The target is the putative 60S ribosomal protein L27-A from Entamoeba.

Target sequence: MSKILAPGRVVIILSGRFAGKKAVVSSVNLQGTKDRKYGFVTVVGVERAPLKITRKMSAKVQQMRTSVKSFCKVINVNHVMPTKYTVSLDQFNLIKEVKINTFEAGKVYPISQKKAISSQFAEEYRKGKESWLFTKLRF

Starting nanobody, numbered sequentially along the chain: QLQLVESGGGLVQAGGSMRLSCAASGSIADDYMGWHRQAPGKQRELVAAILDDTIKYDDSVKGRFTISRDNTKNTVYLQMNSLKVEDTAVYYCARILNLRDGRFYWGQGTQVTVSS

Structure prediction before any mutation:
């Protein structure tokens, strides 16, 4: 279990608002903390996936269709399902640097961090890389 | 059309066994398939799930319950042994298709009642 849950692992969220969504593990804490006595992961995922584009579409339409809405959450390891897929955190370097307040009310995903990560996801999608994030769960 | 049909529920004595089935429309080979349950007054929670070669069980059922699937019949099973009164719940089959947003699809549920 611990070896499969590592930074860069693709997981499926099993509960809560983002149930069914794909996410990438940013960090893992299997021992828990004094205030959080269970194993947890911090994940960064795609809330709204980009749409397909064609060369016939205008630049404006292509930009609108490739926008990405991301999310970040701290989740109990029992509420994620690991997949066989991983991502390169060298290419998605902002995922490993995610900062989230896990000890206060409102696990706020800073707007600037959200915009930067969403832009990175959109950029990688336009390059044709890491298509697993944006496609069906067929592995 | 996407359908999940659970069967096999009912009344059973504590210590007994029961097998649930969930028949799906279309191939399930590449999908997340799982069993979740909702006891009276509680939230729906994971029981067991399977995706590719990975199987996950809730700690409360580990060693007593076994999830399996038959891809030729597009059916997933939950074998429940050593049943306890605490296992009483509505059991739901869950599927995540290879859709873009990863939506959960649920069956109607089947009641399992464990009497002492």
């Amino acid at each position: 279990m611990s070896k499969i849950l590592a930074p860069g692992r693709v997981v499926i969220i099993l509960s809560g608002r983002f149930a069914g969504k794909k996410a990438v593990v940013s960090s893992v804490n299997l021992q828990g903390t004094k205030d959080r006595k269970y194993g947890f992961v911090t994940v960064v995922g795609v809330e709204r996936a980009p749409l397909k584009i064609t060369r016939k579409m205008s630049a404006k339409v292509q930009q609108m269709r490739t926008s990405v809405k991301s999310f970040c959450k701290v989740i109990n390891v029992n509420h994620v399902m690991p997949t066989k897929y991983t991502v390169s955190l060298d290419q998605f370097n902002l995922i490993k640097e995610v900062k989230i307040n896990t000890f206060e009310a409102g696990k706020v995903y800073p707007i600037s961090q959200k915009k930067a990560i969403s832009s990175q996801f959109a950029e990688e999608y336009r390059k044709g890389k890491e298509s697993w994030l944006f496609t069906k769960l067929r592995f | 059309q996407l359908q999940l049909v659970e069967s096999g529920g009912g009344l059973v004595q504590a210590g007994g066994s029961m097998r649930l089935s969930c028949a799906a429309s279309g191939s399930i080979a590449d999908d997340y398939m799982g069993w979740h349950r909702q006891a009276p007054g509680k939230q729906r929670e994971l029981v067991a799930a399977i995706l590719d070669d990975t199987i996950k069980y809730d700690d409360s059922v580990k060693g007593r319950f076994t999830i399996s699937r038959d891809n030729t019949k597009n059916t997933v099973y939950l074998q429940m042994n050593s049943l306890k009164v605490e296992d009483t719940a509505v059991y739901y089959c869950a599927r995540i298709l290879n859709l873009r947003d990863g939506r959960f699809y649920w069956g109607q549920g089947t009641q399992v009642t464990v009497s002492s």

All structures and effects on binding described here come from computed models of the complex, not from measurements.

The first variant, L99Y+G102D in CDR3, is predicted to strengthen binding. The binder's L99 only grazes target K136, whereas the larger tyrosine rests against target L137 and R138. D102 replaces the glancing contacts of glycine with a salt bridge to target K22, a sensible match for this basic surface. The pose also shifts, bringing binder L46 against target L14 and H79 and pairing binder D52 with target K3, so the gain cannot be assigned to one contact. The variant becomes the incumbent, the design on which further mutations are made.

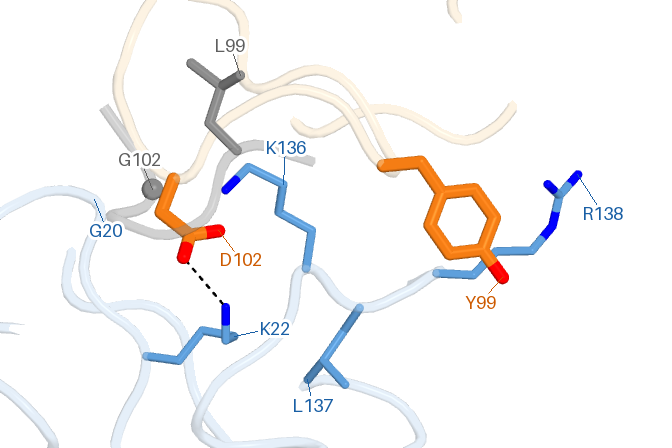
L99Y+G102D is shown with old side chains in gray, new ones in orange, and target G20, K22, K136, L137 and R138 in blue. Throughout, dashed lines are the polar contacts of just the one model drawn; only those that persist from model to model count as bonds in the text.

D58R+Y99N+R100S leaves predicted affinity about the same. In CDR2, arginine gives up the hydrogen bond from D58 to target H79, and in CDR3 the smaller N99 only brushes target L137. Position 100 is marginal with either side chain. New contacts elsewhere, including a hydrogen bond from binder K56 to the backbone of target V80, may offset the losses. The incumbent stays.

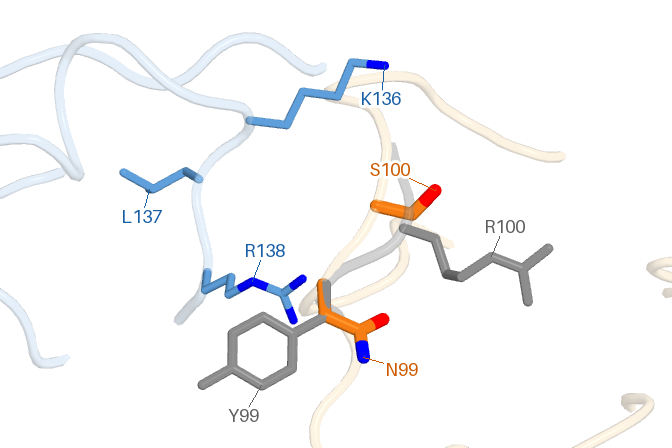
Y99N+R100S is shown beside target K136, L137 and R138.

I50R+N98I also comes out level in the prediction and is not kept. Position 50 in CDR2 hardly reaches target M81 with either residue. In CDR3, isoleucine loses the packing of N98 against target R138 and F139, along with its hydrogen bond to the F139 backbone. Hydrogen bonds from binder Y99 to target Y85 and from binder K56 to the target V80 backbone appear, and may compensate.

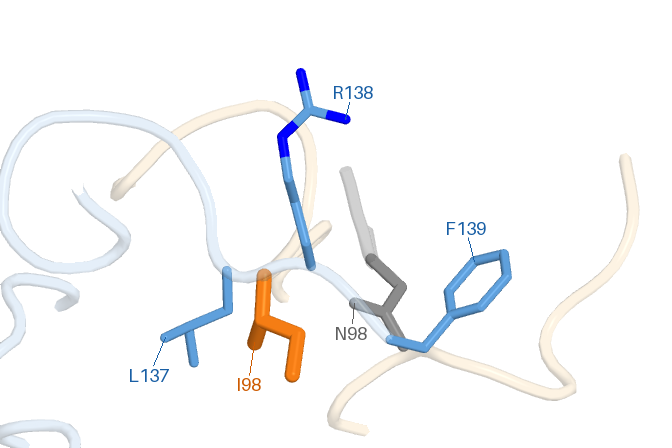
N98I is shown with target L137, R138 and F139.

With D102N+F104Y in CDR3, the modelled interface deteriorates. The neutral amide at 102 makes a hydrogen bond to target K22 in place of the salt bridge, while Y104 covers target A19 and G20 much as phenylalanine does. Binder L46 and D58 also lose hold of target H79. The missing charge is a plausible cause, but it is not separated from the added hydroxyl, and both mutations are dropped.

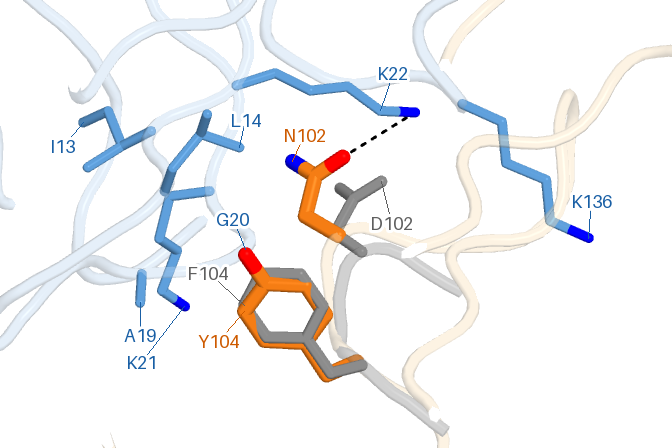
D102N+F104Y is shown among target L14, A19, G20, K21 and K22.

Y32W+D58T+I96G gives a large predicted loss. The variant cannot be placed reliably on the target, so only the incumbent's contacts offer clues. There, Y32 in CDR1 lies against target L14 and M81, D58 bonds to target H79, and I96 in CDR3 meets target F139. Tryptophan may crowd the first site, threonine may fall short of the second, and glycine may loosen the loop. The incumbent is retained.

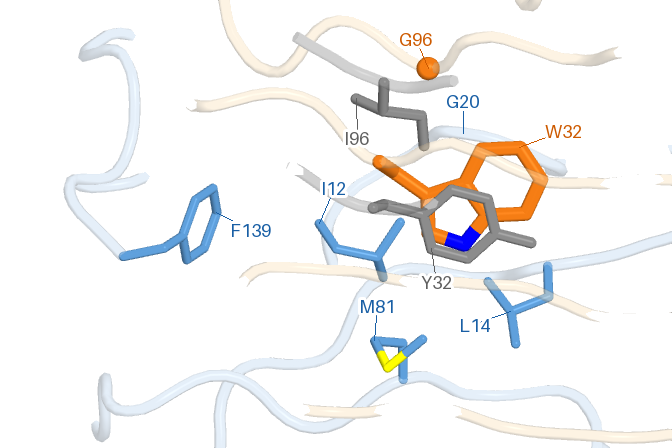
Y32W+I96G is shown near target I12, L14, G20, M81 and F139.

I96S+L97Q+N98D, three consecutive CDR3 mutations, is expected to enhance affinity. None of the new residues holds a steady contact, although I96 and N98 both touch target F139 beforehand. Binder Y99 moves from target R138 to T83 and Y85, and the salt bridge from binder D102 to target K22 disappears. A more polar, more acidic loop may suit the basic surroundings, but the contacts do not explain the gain. This variant is the new incumbent.

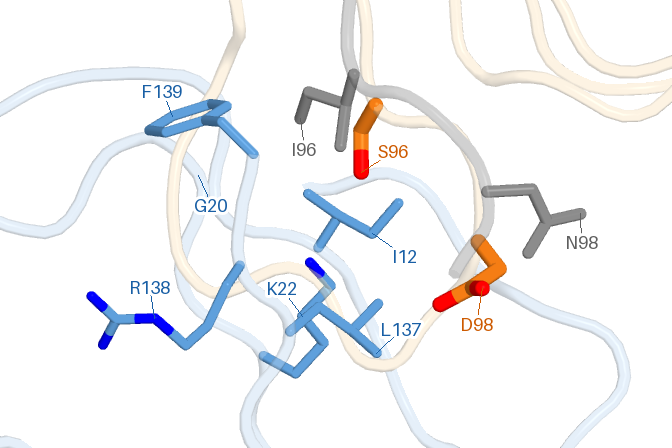
I96S+N98D is shown with target K22, L137, R138 and F139.

T54I+K56I+Y99L falls far behind in the prediction, with no dependable binding mode, and is discarded. In the incumbent's CDR2, T54 touches target M81 and P82, while K56 lies along target L14, N78 and M81 and donates a hydrogen bond to the V77 backbone. Isoleucine has neither lysine's reach nor its amino group. The variant also removes the Y99 ring from target T83 and Y85, so this comparison alone cannot locate the damage.

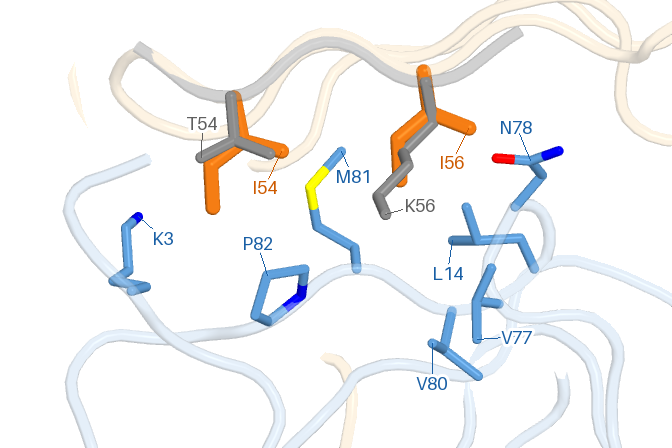
T54I+K56I is laid onto the earlier design's pose, beside target K3, L14, V77, N78, M81 and P82.

K56N+S96R is predicted to weaken binding sharply. Again the complex is too uncertain to read. Asparagine is polar but probably too short to reproduce the packing and backbone hydrogen bond of K56. At 96, arginine puts bulk and positive charge where serine has no lasting contact, in a loop that faces basic target residues. Either could be harmful, and neither is carried forward.

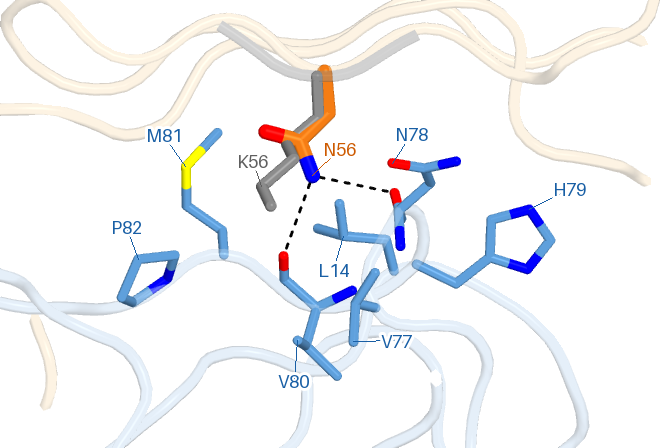
K56N is shown with target L14 and the stretch from V77 to P82.

R100S+R103Y in CDR3 is expected to reduce affinity. Serine loses the faint contacts of R100 with target K22 and T135, and Y103 just reaches target G20, where arginine has no stable partner. Binder Y99 also slips off target T83. These small changes do not clearly account for the result. The incumbent stands.

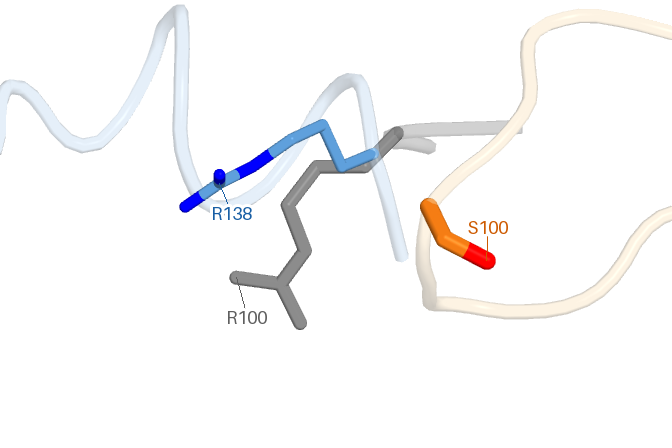
R100S is shown near target R138, with the old binder laid onto the new pose.

For L51I+R100Y, the predicted loss is large, and no trustworthy pose emerges. L51 in CDR2 sits against target M81 and T83, whereas R100 is peripheral. Isoleucine is as hydrophobic as leucine but branches closer to the backbone, which could spoil a close fit. The tyrosine may contribute too, and the pair is set aside.

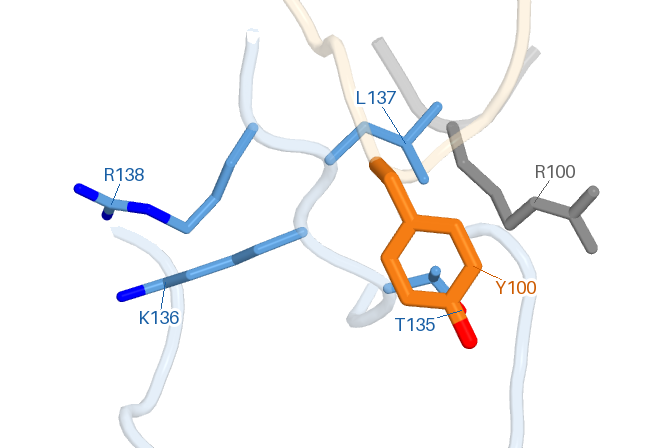
R100Y is laid onto the earlier design's pose, next to target T135, K136, L137 and R138.

T54I+Y99L comes out ahead in the prediction and becomes the incumbent. I54 keeps the contacts with target M81 and P82 and adds K3. Leucine, restored at 99, now nestles among target Y85, W132, L137 and F139, a hydrophobic group well suited to it, and its backbone bonds to that of L137. Nearby, binder S96 gains a hydrogen bond to target K22, and binder Q97 pairs backbone to backbone with target F139. The two mutations share the credit. This variant also differs from T54I+K56I+Y99L only at position 56, which ties that large predicted loss to K56I.

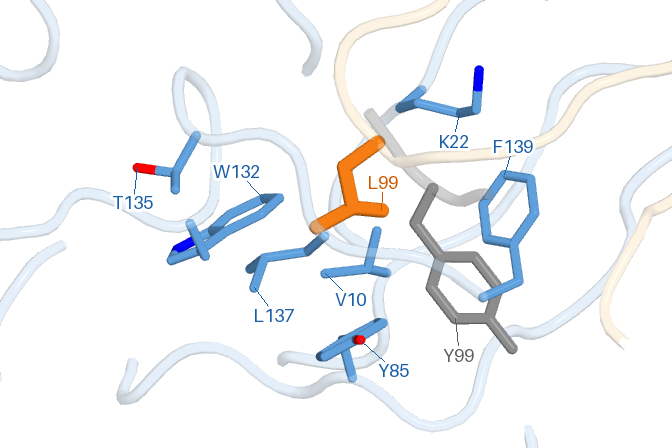
Y99L is shown among target Y85, W132, L137 and F139.

Y32F+I50Y+L51G is expected to reduce affinity greatly, and the binder finds no reliable placement. In the incumbent, Y32 contacts target I12, L14, M81 and F139, and L51 contacts target M81, T83 and F139. Glycine strips a side chain from this shared patch, phenylalanine removes a hydroxyl, and tyrosine adds bulk at the scarcely engaged position 50. Their separate costs are unknown, and none is adopted.

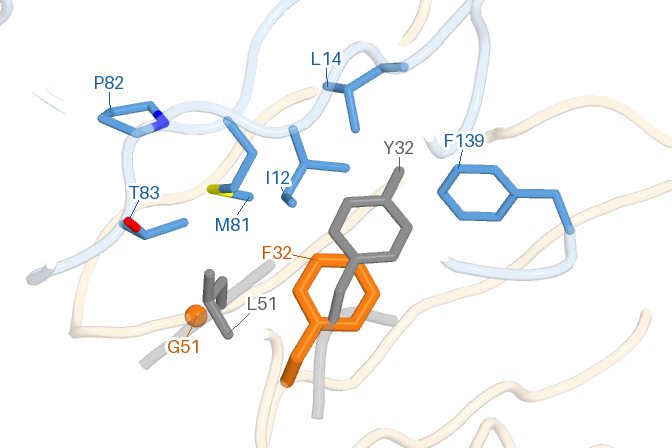
Y32F+L51G is shown against target I12, L14, M81, T83 and F139.

The modelled interface deteriorates markedly with L51Q+D52G in CDR2. Glutamine keeps target M81 but loses T83 and F139, and glycine abolishes the salt bridge from D52 to target K3. The pose shifts, and binder Y32 leaves target I12 and L14. Losing nonpolar packing and a charge pair together probably unseats this side of the binder. The incumbent is unchanged.

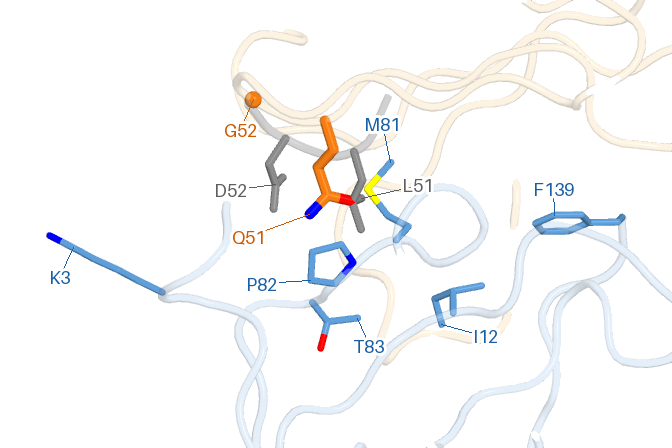
L51Q+D52G is shown with target K3, M81, T83 and F139.

R100Y+D101T in CDR3 makes no appreciable difference to predicted binding. Tyrosine still lies against target F134 and K136, trades T135 for A49, and removes a positive charge close to K136. The hydrogen bond from position 101 to target K22 survives, as it uses the binder's backbone. The variant is not kept, but its tolerance of R100Y casts suspicion on L51I in the earlier pair, although the backgrounds differ.

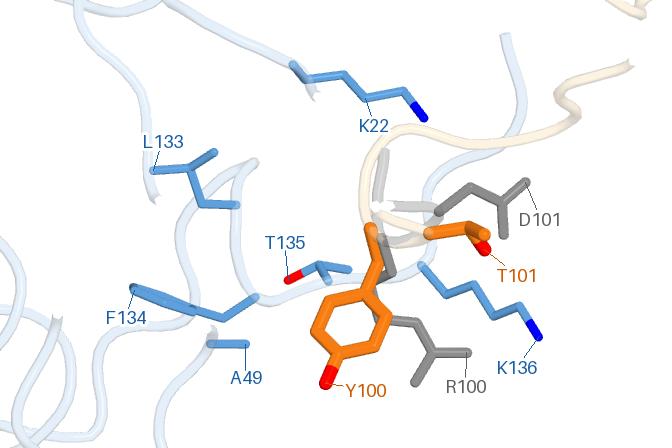
R100Y+D101T is shown beside target K22, A49, F134, T135 and K136.

D58G+D102E+F104G brings a large predicted loss. The glycines remove the hydrogen bond from D58 to target H79 and the F104 ring that covers target I12, L14, A19 and G20. In a shifted pose, E102 forms a salt bridge with target R138, but binder Y32 loses target I12, L14 and M81. The new charge pair apparently cannot replace so much hydrophobic contact, and the incumbent remains.

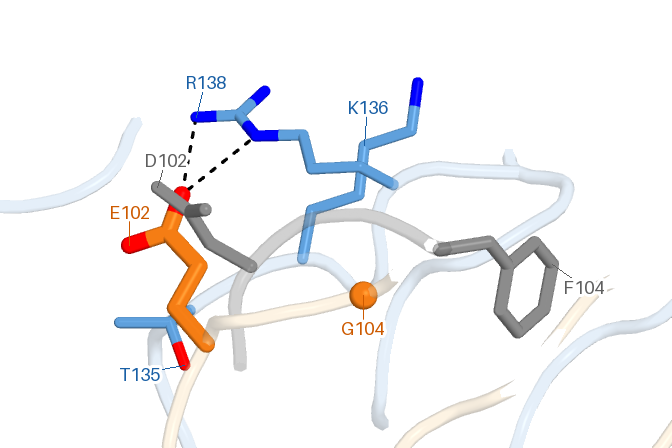
D102E+F104G is shown near target T135, K136 and R138, with the old binder laid onto the new pose.

L51F+Q97E comes out far behind in the prediction and is rejected. Although larger, F51 holds only target M81 and T83 and loses F139. E97 no longer makes the backbone hydrogen bonds of Q97 to target R138 and F139, and binder Y32 parts from target I12 and M81. The ring may crowd the patch, or the new charge may reposition CDR3.

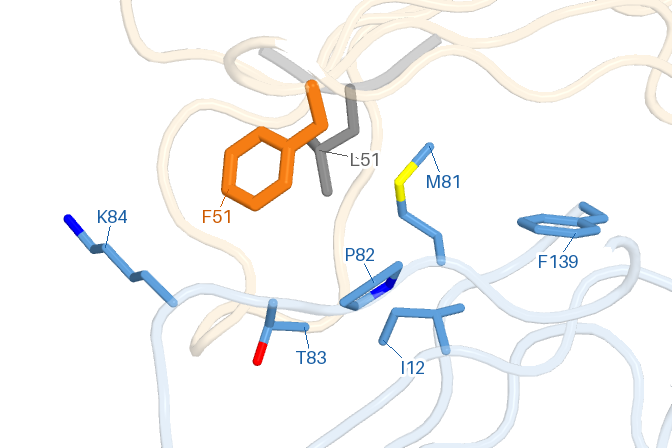
L51F is shown with target I12, M81, T83 and F139.

D30Y+Y32K in CDR1 is predicted to weaken binding severely, leaving no credible pose. D30 only skims target R138 and F139, but Y32 sits on the hydrophobic surface of target I12, L14, M81 and F139. A charged lysine would be a poor match there, although an effect of D30Y cannot be excluded. Neither mutation is kept.

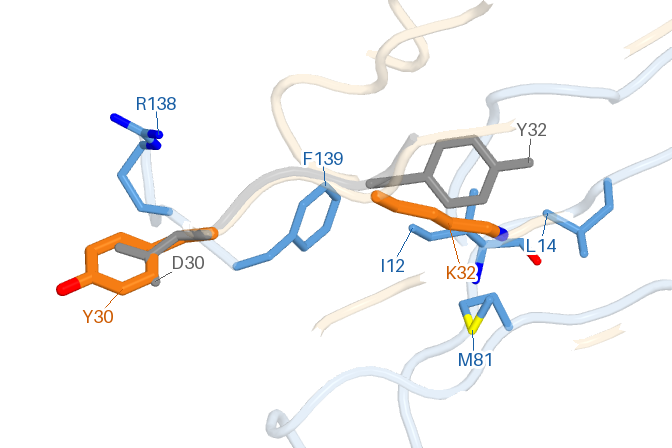
D30Y+Y32K is laid onto the earlier design's pose, with target I12, L14, M81, R138 and F139.

The best design overall is the incumbent formed by T54I+Y99L, which differs from the start by T54I+I96S+L97Q+N98D+G102D. It comes out far ahead of the start in the prediction, and its interface is modelled with moderate confidence.

Final sequence: QLQLVESGGGLVQAGGSMRLSCAASGSIADDYMGWHRQAPGKQRELVAAILDDIIKYDDSVKGRFTISRDNTKNTVYLQMNSLKVEDTAVYYCARSQDLRDDRFYWGQGTQVTVSS

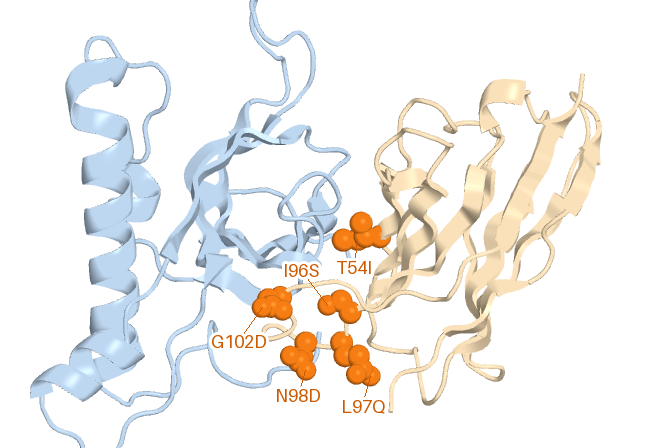
The whole final complex is shown with the target in pale blue, the binder in pale orange, and side chains that differ from the start as orange spheres.

The predictions favor a binder that covers the hydrophobic surface of target I12, L14, M81 and F139, using aromatic side chains at 32 and 104 and leucine at 51, flanked by framework L46 and by I54. They favor lysine at 56, whose length and amino group allow both packing and a hydrogen bond to the target V77 backbone. In CDR3, the preferred combination is a polar S96, Q97 and D98 followed by L99, with the backbone bonding to the target's C-terminal tail and the leucine reaching target Y85 and W132. Aspartates complete the interface, with binder D31 and D52 pairing with target R138 and K3, D58 bonding to target H79, and D102 lying by target K21.

Binder positions 58, 100 and 101 accept substitutions in some combinations. The clearest change to avoid is replacing K56 with a shorter, nonpolar residue. Every variant that alters Y32 or L51 also shows a large predicted loss, even when the substitution is conservative, so although each carries other mutations, the predictions favor leaving both in place.